# Minibinder design against nuclear transport factor 2

The target is nuclear transport factor 2 from Dictyostelium discoideum.

Target sequence: MQSVDPQVVGVGKQFVEHYYGIFDSNRAGLTQIYQQQTTLTWEGKFLSGADAIVKHIVELPFQQTNRKINSIDCQQTYQPGIMITVTGTLIIDGEAKNQLKFVQVFNLASNNGSFLLINDFFRLVLD

Starting binder sequence: SSTKGLSSEEKEEAVEEGTEYLKKIIADKLKNGVELTKKDIKEIVYDYSDKYGFSPNIAMRIYMRVHEFAIELQEKLAQ

In silico complex, binder last:
Amino acid sequence: MQSVDPQVVGVGKQFVEHYYGIFDSNRAGLTQIYQQQTTLTWEGKFLSGADAIVKHIVELPFQQTNRKINSIDCQQTYQPGIMITVTGTLIIDGEAKNQLKFVQVFNLASNNGSFLLINDFFRLVLD
Amino acid sequence: SSTKGLSSEEKEEAVEEGTEYLKKIIADKLKNGVELTKKDIKEIVYDYSDKYGFSPNIAMRIYMRVHEFAIELQEKLAQ
């Protein structure tokens, strides 16, 4: 039986918890995560660089977010790095009737014993 | 009239049509000197979405696009 290296899964899950912890508490703090070389595609809009990405996220028309993570899948890449796919539901501004299905993909590059976010893709799933 | 029974193509058409219609409404108000708050824009979008029975995901996608448009237009008009 083949499986993903547990260390890869562990790192990927820790990144996801850290990322959403910041996003859902104070998303301006995502300057800690986004780099100059990072790209984000948010609902089809392409953004490049930490300044543009964080500005976009801060300017989203919602004050608070909470989410339930449904799945986290991780794979090592030949970059090297880790590709992470997240599915879940998002509740905006405490409006539980407006539970929004989403998918997000993170690509982390290995750099000097740590990982850097280089690609990010976010989509609401139309239902 | 709910959007949950629509094909993926019909849902995307609904988002596109709704977004373009609401952008026109917002642009007309702003260009005629009407002040619109974030609450005003949300109400305009969600009243439209409620009228046509849009799902929460469709409504939010429209809202994010219309909100971004309104910010950009307000910045241009302030120059």
């Amino acid at each position: 039986m083949q499986s993903v290296d547990p260390q890869v899964v562990g790192v990927g899950k820790q990144f996801v918890e850290h990322y959403y912890g910041i996003f859902d508490s104070n998303r301006a703090g995502l300057t800690q995560i986004y780099q100059q070389q990072t790209t984000l595609t948010w609902e089809g809009k392409f953004l490049s660089g930490a300044d543009a990405i964080v500005k976009h996220i801060v300017e989203l028309p919602f004050q608070q977010t909470n989410r339930k993570i449904n799945s986290i899948d991780c794979q090592q890449t030949y970059q090297p790095g880790i590709m992470i796919t997240v599915t879940g539901t998002l509740i905006i501004d405490g409006e539980a009737k407006n539970q929004l299905k989403f998918v997000q993909v993170f690509n982390l590059a290995s750099n000097n014993g740590s990982f850097l976010l280089i690609n990010d893709f976010f989509r609401l799933v139309l239902d | 009239s709910s959007t949950k029974g629509l094909s993926s193509e019909e849902k995307e058409e609904a988002v596109e049509e709704g977004t373009e219609y609401l952008k026109k409404i917002i642009a007309d108000k702003l260009k005629n000197g009407v002040e619109l708050t974030k609450k005003d824009i949300k109400e305009i979008v969600y009243d439209y979405s409620d009228k046509y029975g849009f799902s929460p995901n469709i409504a939010m996608r429209i809202y994010m696009r219309v909100h971004e448009f309104a910010i950009e237009l307000q910045e241009k008009l302030a120059q």

All structures and outcomes here are computed predictions, with no experimental confirmation.

## Step 1: N57M

Versus the starting design, N57M is predicted to bind worse. On the binder's third helix, N57 hydrogen-bonds to the backbone of target K101 and V125. Methionine lies against target L124, V125 and L126 but cannot replace those bonds, which probably explains the setback. New salt bridges to target K45 and K55 elsewhere do not compensate, and the starting sequence remains the working design.

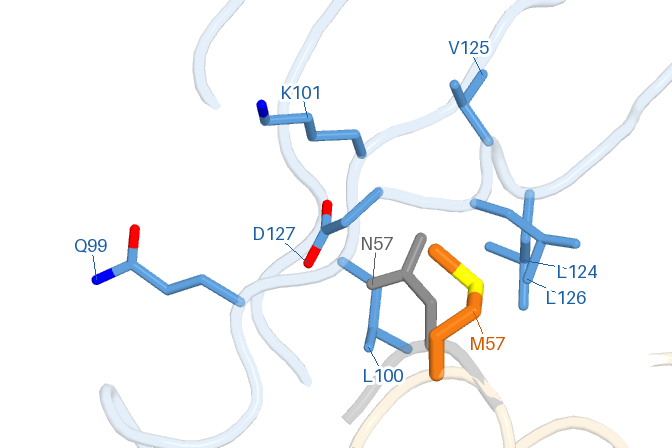
N57M near target K101 and L124 to D127, with the old side chain in gray, the new one in orange and target residues in blue. Each close-up shows one of several predicted models, with close polar atoms joined by dashes; the text goes by what most predictions agree on, which may be fewer bonds.

## Step 2: E43K and N57Q

Computationally, the binder carrying E43K and N57Q binds comparably to the working design. Binder position 43, on helix 2, makes no lasting target contact with either side chain. Q57 still touches target L100, V125 and L126, and trades asparagine's hydrogen bonds for one to target D127. Keeping a polar link may be why it is tolerated. Neither mutation is retained.

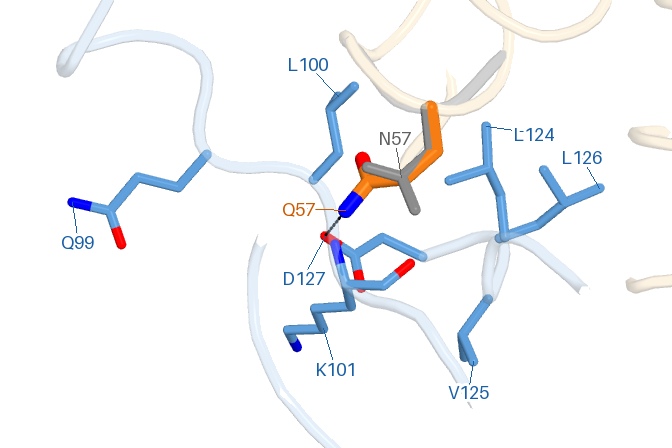
N57Q beside target L100, K101 and V125 to D127.

## Step 3: S55E

The S55E variant is predicted to be roughly on par with the working design. Binder position 55 sits in the loop before helix 3 and only grazes target D127, whether serine or glutamate. The added negative charge seems too peripheral to matter much, and S55 stays.

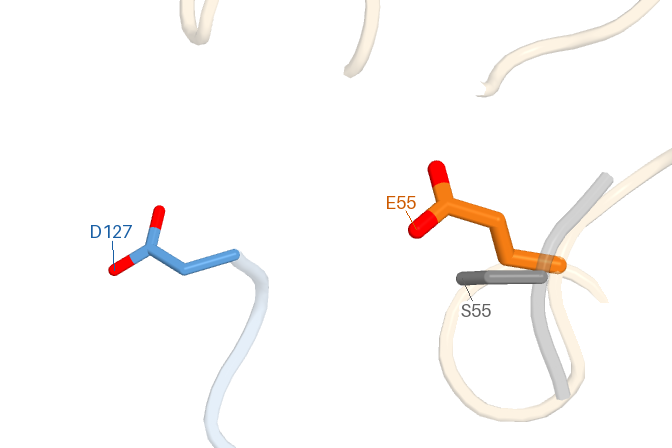
S55E next to target D127.

## Step 4: N57S and Y63W

Predicted binding improves after N57S and Y63W, both on helix 3. The shorter S57 gives up asparagine's contacts with target L100, K101 and V125, stays against L126 and hydrogen-bonds to the backbone of D127, the target's last residue. W63 keeps tyrosine's contact with target P61 and extends to F62. This step alone cannot divide the credit, and both mutations enter the working design.

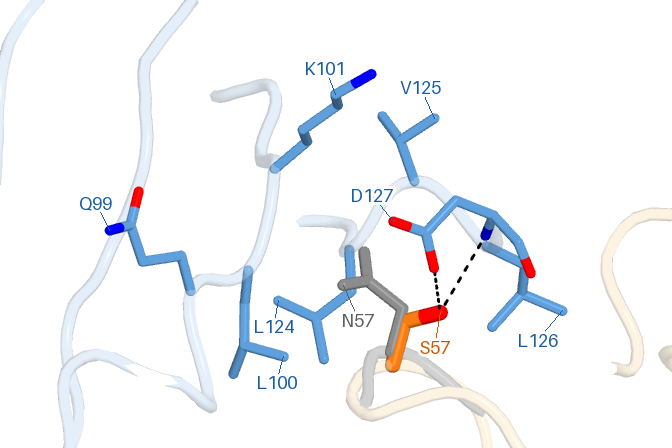
N57S among target L100, K101 and V125 to D127.

## Step 5: W63Y

Versus the working design, W63Y is predicted to bind slightly better. The restored tyrosine rests on target P61 but no longer reaches F62, which binder M64 now touches. The reversion is kept, leaving N57S as the only difference from the start. The previous gain can therefore be assigned to serine, whose small hydroxyl-bearing side chain appears to suit the target's tail.

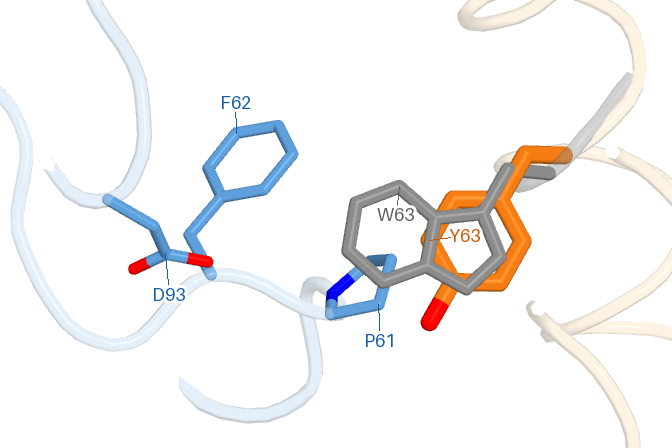
W63Y near target P61, F62 and D93.

## Step 6: K31E

In the computed comparison, the binder carrying K31E binds much like the working design. Neither lysine nor glutamate at this helix 1 position holds a contact with the target, so the charge reversal probably has little to act on. A salt bridge appears between binder E75 and target K55 without evident benefit. K31 stays.

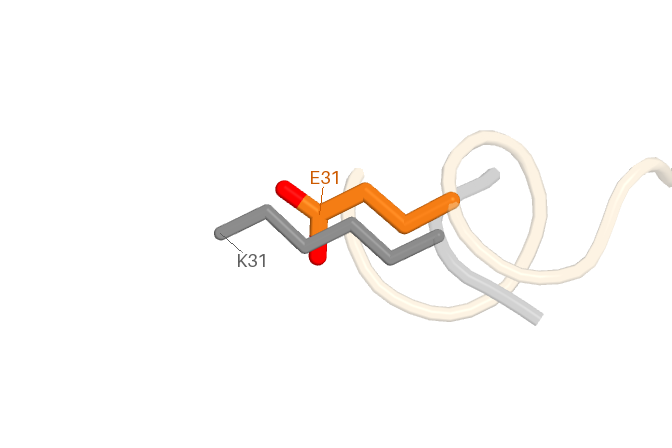
K31E, with no target residue near enough to be drawn.

## Step 7: Y63F

The Y63F variant is expected to bind about as tightly as the working design. Phenylalanine lies against target P61 just as tyrosine does, suggesting that the ring supplies this contact and the hydroxyl adds little. The working design keeps Y63.

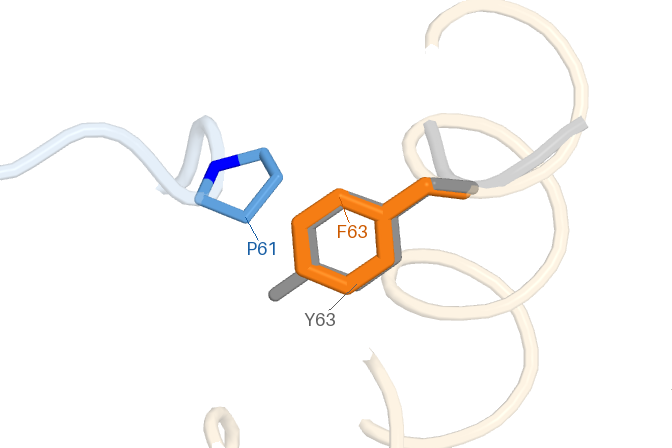
Y63F against target P61.

## Step 8: K11N

Predicted binding deteriorates sharply after K11N. From helix 1, binder K11 lies along target L126 and D127 and hydrogen-bonds to the D127 backbone. Asparagine retains only the L126 contact, and the hydrogen bond from binder S57 shifts from target D127 to V125. A long, positive side chain may be needed to hold the target's acidic end in place. The mutation is dropped.

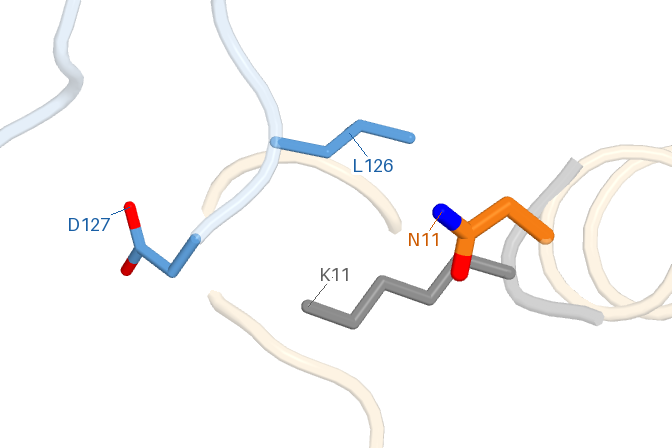
K11N beside target L126 and D127.

## Step 9: M64Y

Versus the working design, M64Y is predicted to bind far worse. Binder M64, on helix 3, nestles among target W42, E43, F62 and L124. Tyrosine hydrogen-bonds to target W42 and picks up L60 and P61, but loses F62 and L124. Its rigid, polar-tipped ring probably fits this largely hydrophobic pocket less well than flexible methionine. M64 stays.

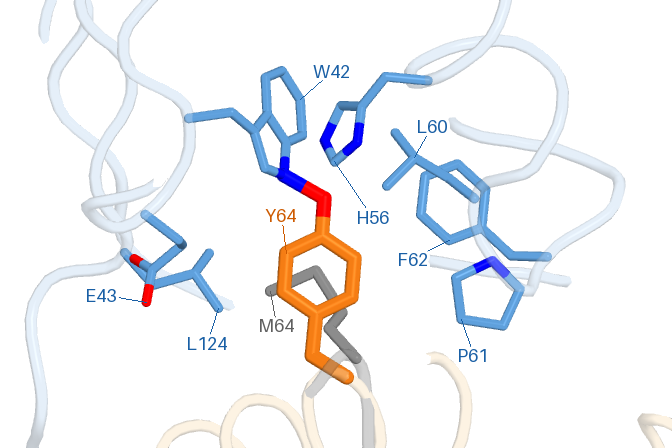
M64Y among target W42, E43, L60, P61, F62 and L124.

## Step 10: M64V

Computationally, the binder carrying M64V compares unfavorably with the working design. Valine touches target W42, P61 and F62 but loses E43 and L124. Hydrophobic character alone seems insufficient here: the short, branched side chain lacks methionine's reach and, like tyrosine, misses target L124. Valine is not adopted.

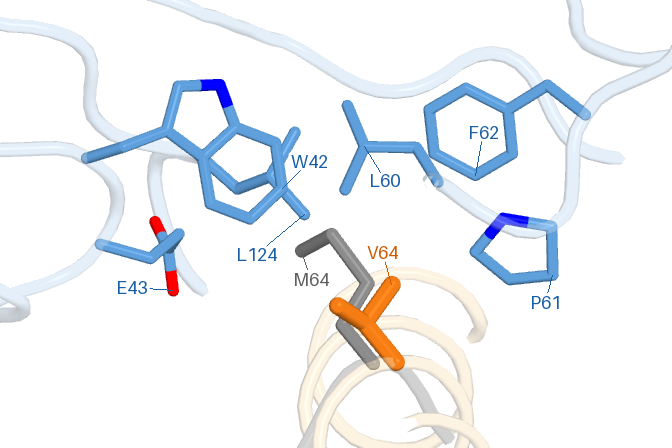
M64V near target W42, E43, P61, F62 and L124.

## Step 11: Y63L

The Y63L variant is modelled as roughly level with the working design. Leucine preserves the contact with target P61 without an aromatic ring. Together with the tryptophan and phenylalanine results, this suggests that the proline accepts a range of sizeable hydrophobic partners. Binder Y63 remains in place.

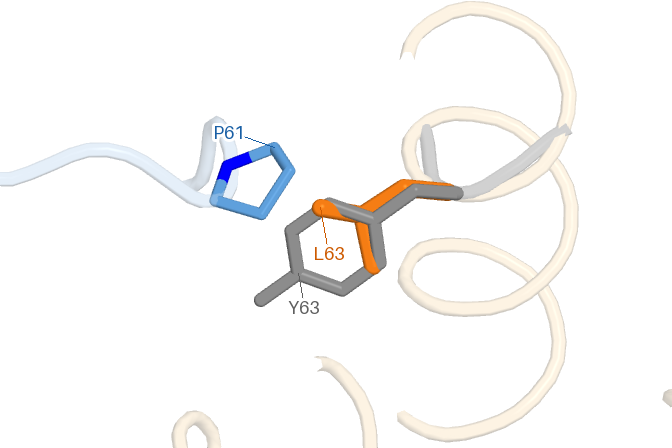
Y63L against target P61.

## Step 12: I58F

Modelled binding weakens after I58F. Both side chains at this helix 3 position touch target L126. With phenylalanine, however, binder K11 no longer lies against target D127, and binder S57 loses its hydrogen bond to that residue's backbone. The bulkier ring may nudge the tail away from these partners. I58 stays.

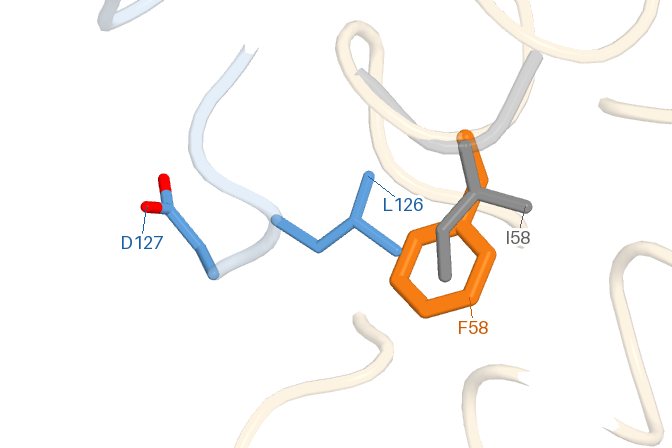
I58F beside target L126 and D127.

## Step 13: K11I

Versus the working design, K11I is predicted to bind worse. Isoleucine loses lysine's hold on target L126 and D127 and finds no stable replacement. Binder S57 also loses its bond to the target D127 backbone, and binder I58 comes off target L126. This again points to a need for length and charge, though the contacts do not explain why asparagine costs more. K11 is retained.

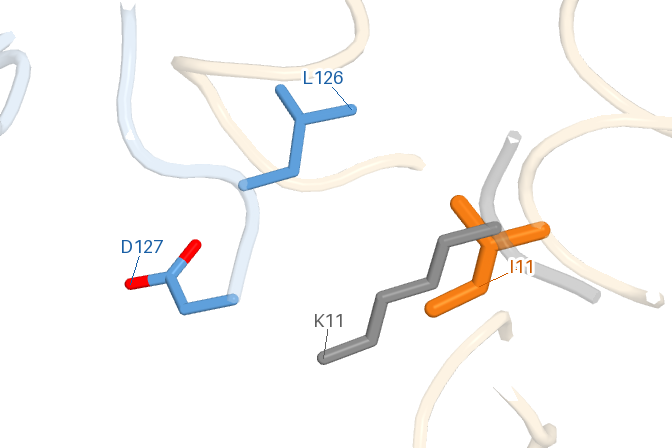
K11I with target L126 and D127.

## Step 14: P56Y

Computationally, the binder carrying P56Y binds comparably to the working design. At the start of helix 3, proline touches target N98, while tyrosine reaches L100 as well. Other contacts lapse, including binder K11 against target D127 and binder M64 against target W42, so gains and losses may cancel. P56 stays.

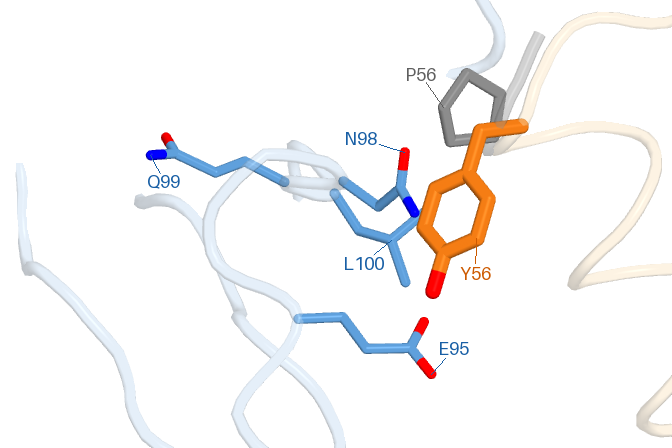
P56Y near target E95, N98, Q99 and L100.

## Step 15: E12Y

The E12Y variant is predicted to be about on par with the working design. Binder E12, on helix 1, only brushes target L126, and tyrosine makes no persistent contact at all. Unlike its neighbor K11, this position appears to contribute little. The mutation is not carried forward.

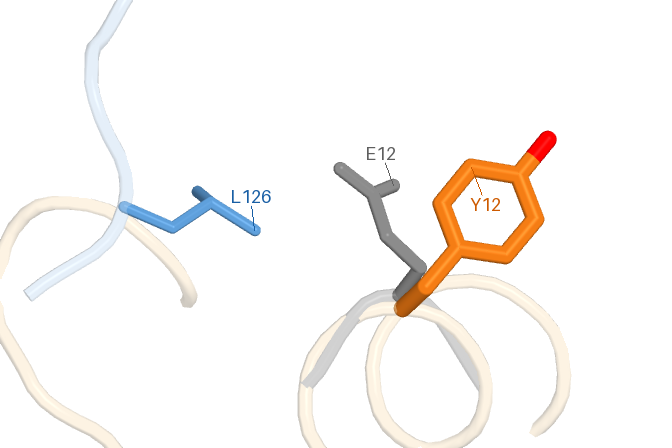
E12Y near target L126.

## Step 16: S57E and M64Q

Predicted binding deteriorates greatly after S57E and M64Q. Binder E57 spreads onto target L100 and L124 and bonds to the backbone of K101 instead of D127, while binder K11 no longer lies along the tail. Binder Q64 hydrogen-bonds to target W42 and touches P61, but gives up methionine's snug fit. Either an acid near the acidic tail or an amide in the hydrophobic pocket could be costly, and their effects cannot be separated. Both are dropped.

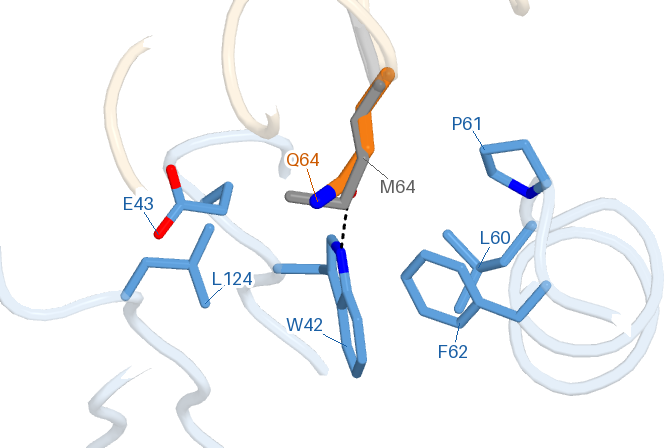
M64Q among target W42, E43, P61, F62 and L124.

## Step 17: S57V

Versus the working design, S57V is expected to bind worse. Valine adds contacts with target L100, L124 and V125, but has no hydroxyl to bond with the D127 backbone. Binder K11 also stops resting against target L126 and D127. As with methionine at position 57, nonpolar contact seems a poor substitute for a hydrogen bond. S57 stays.

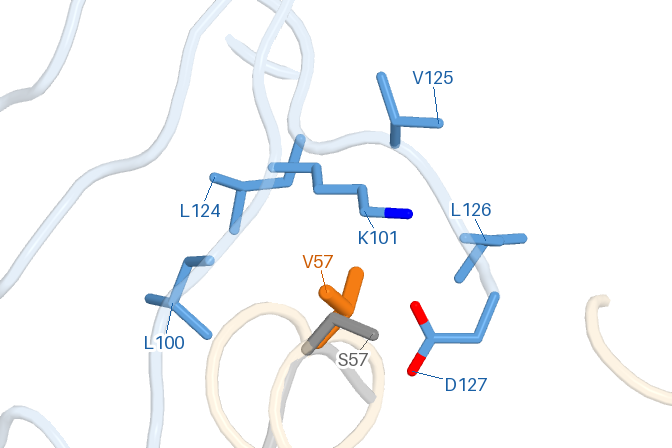
S57V beside target L100 and L124 to D127.

## Step 18: E68F

Computationally, the binder carrying E68F compares favorably with the working design. On helix 3, E68 leans on target K45 and forms a salt bridge with it. Phenylalanine instead settles against target H56, E59 and L60. Covering this patch with a ring plausibly gains more than an ion pair that must compete with water. Although binder M64 loses touch with target F62, E68F joins the working design.

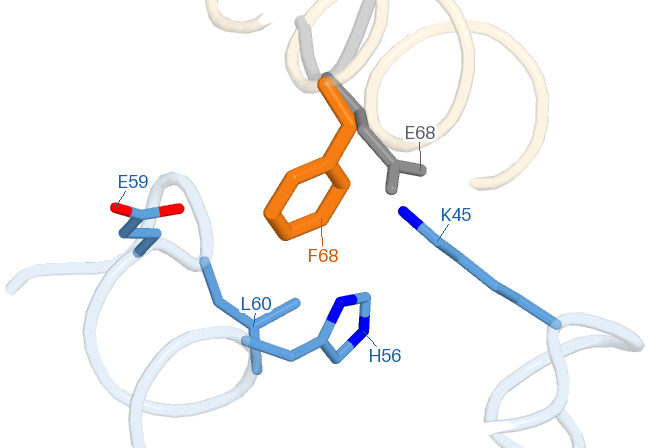
E68F among target K45, H56, E59 and L60.

## Step 19: K11R

The K11R variant is predicted to bind about as well as the working design. Arginine lacks lysine's hydrogen bond to the target D127 backbone but lies along both L126 and D127, while binder S55 and S57 gain hydrogen bonds to D127. This fits the idea that position 11 needs a long, positive side chain. K11 stays.

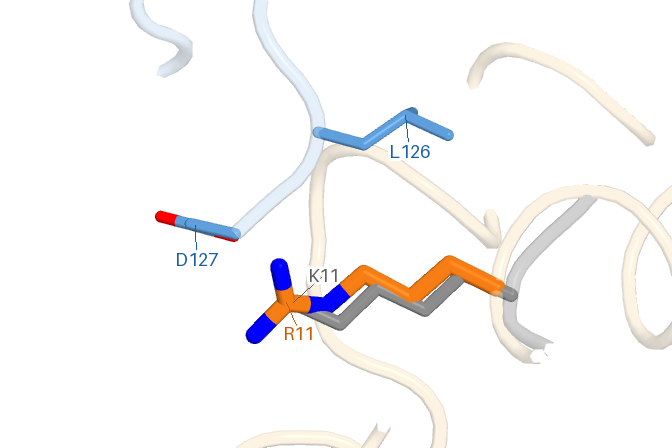
K11R beside target L126 and D127.

## The final design

The best design carries N57S and E68F. It is predicted to bind far better than the starting binder, and its interface is modelled with confidence.

Final binder sequence: SSTKGLSSEEKEEAVEEGTEYLKKIIADKLKNGVELTKKDIKEIVYDYSDKYGFSPSIAMRIYMRVHFFAIELQEKLAQ

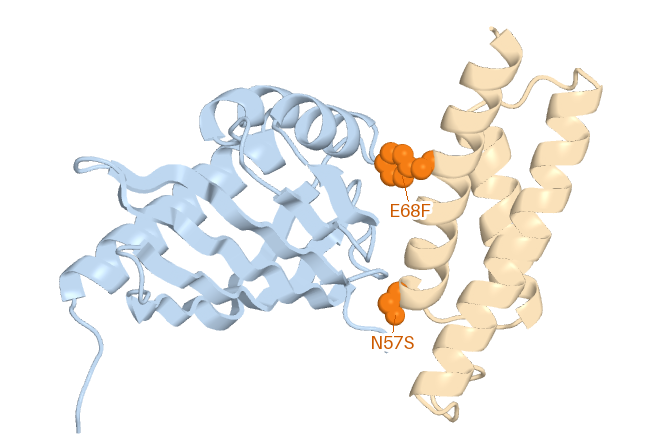
The whole final complex, with the target in pale blue, the binder in pale orange and the side chains changed by N57S and E68F as orange spheres.

## What this target wants from a binder

The predictions favor a binder that holds the target's tail, L126 and D127, while laying helix 3 across the neighboring hydrophobic surface. At the tail, they favor lysine or arginine at binder position 11 and a small hydrogen-bonding residue at 57, where serine does best of those tried. Isoleucine at binder position 58 supports target L126 and is preferred to the bulkier phenylalanine.

Further along the helix, the predictions favor flexible methionine at binder position 64, reaching target L124, and phenylalanine at 68, against target H56, E59 and L60. Binder position 63 covers target P61 about equally well with tyrosine, phenylalanine or leucine. Binder M60 sits among target F62, I92, L100 and L124, binder R61 forms a salt bridge with target E43, and binder H67 bonds to the backbone of target E59, although no mutation tests their importance.

The changes to avoid, by these predictions, are asparagine or isoleucine at binder position 11, nonpolar side chains at 57, and tyrosine or valine at 64, as well as E57 combined with Q64. The substitutions tried at binder positions 12, 31, 55 and 56, at or beyond the edge of the interface, make little predicted difference.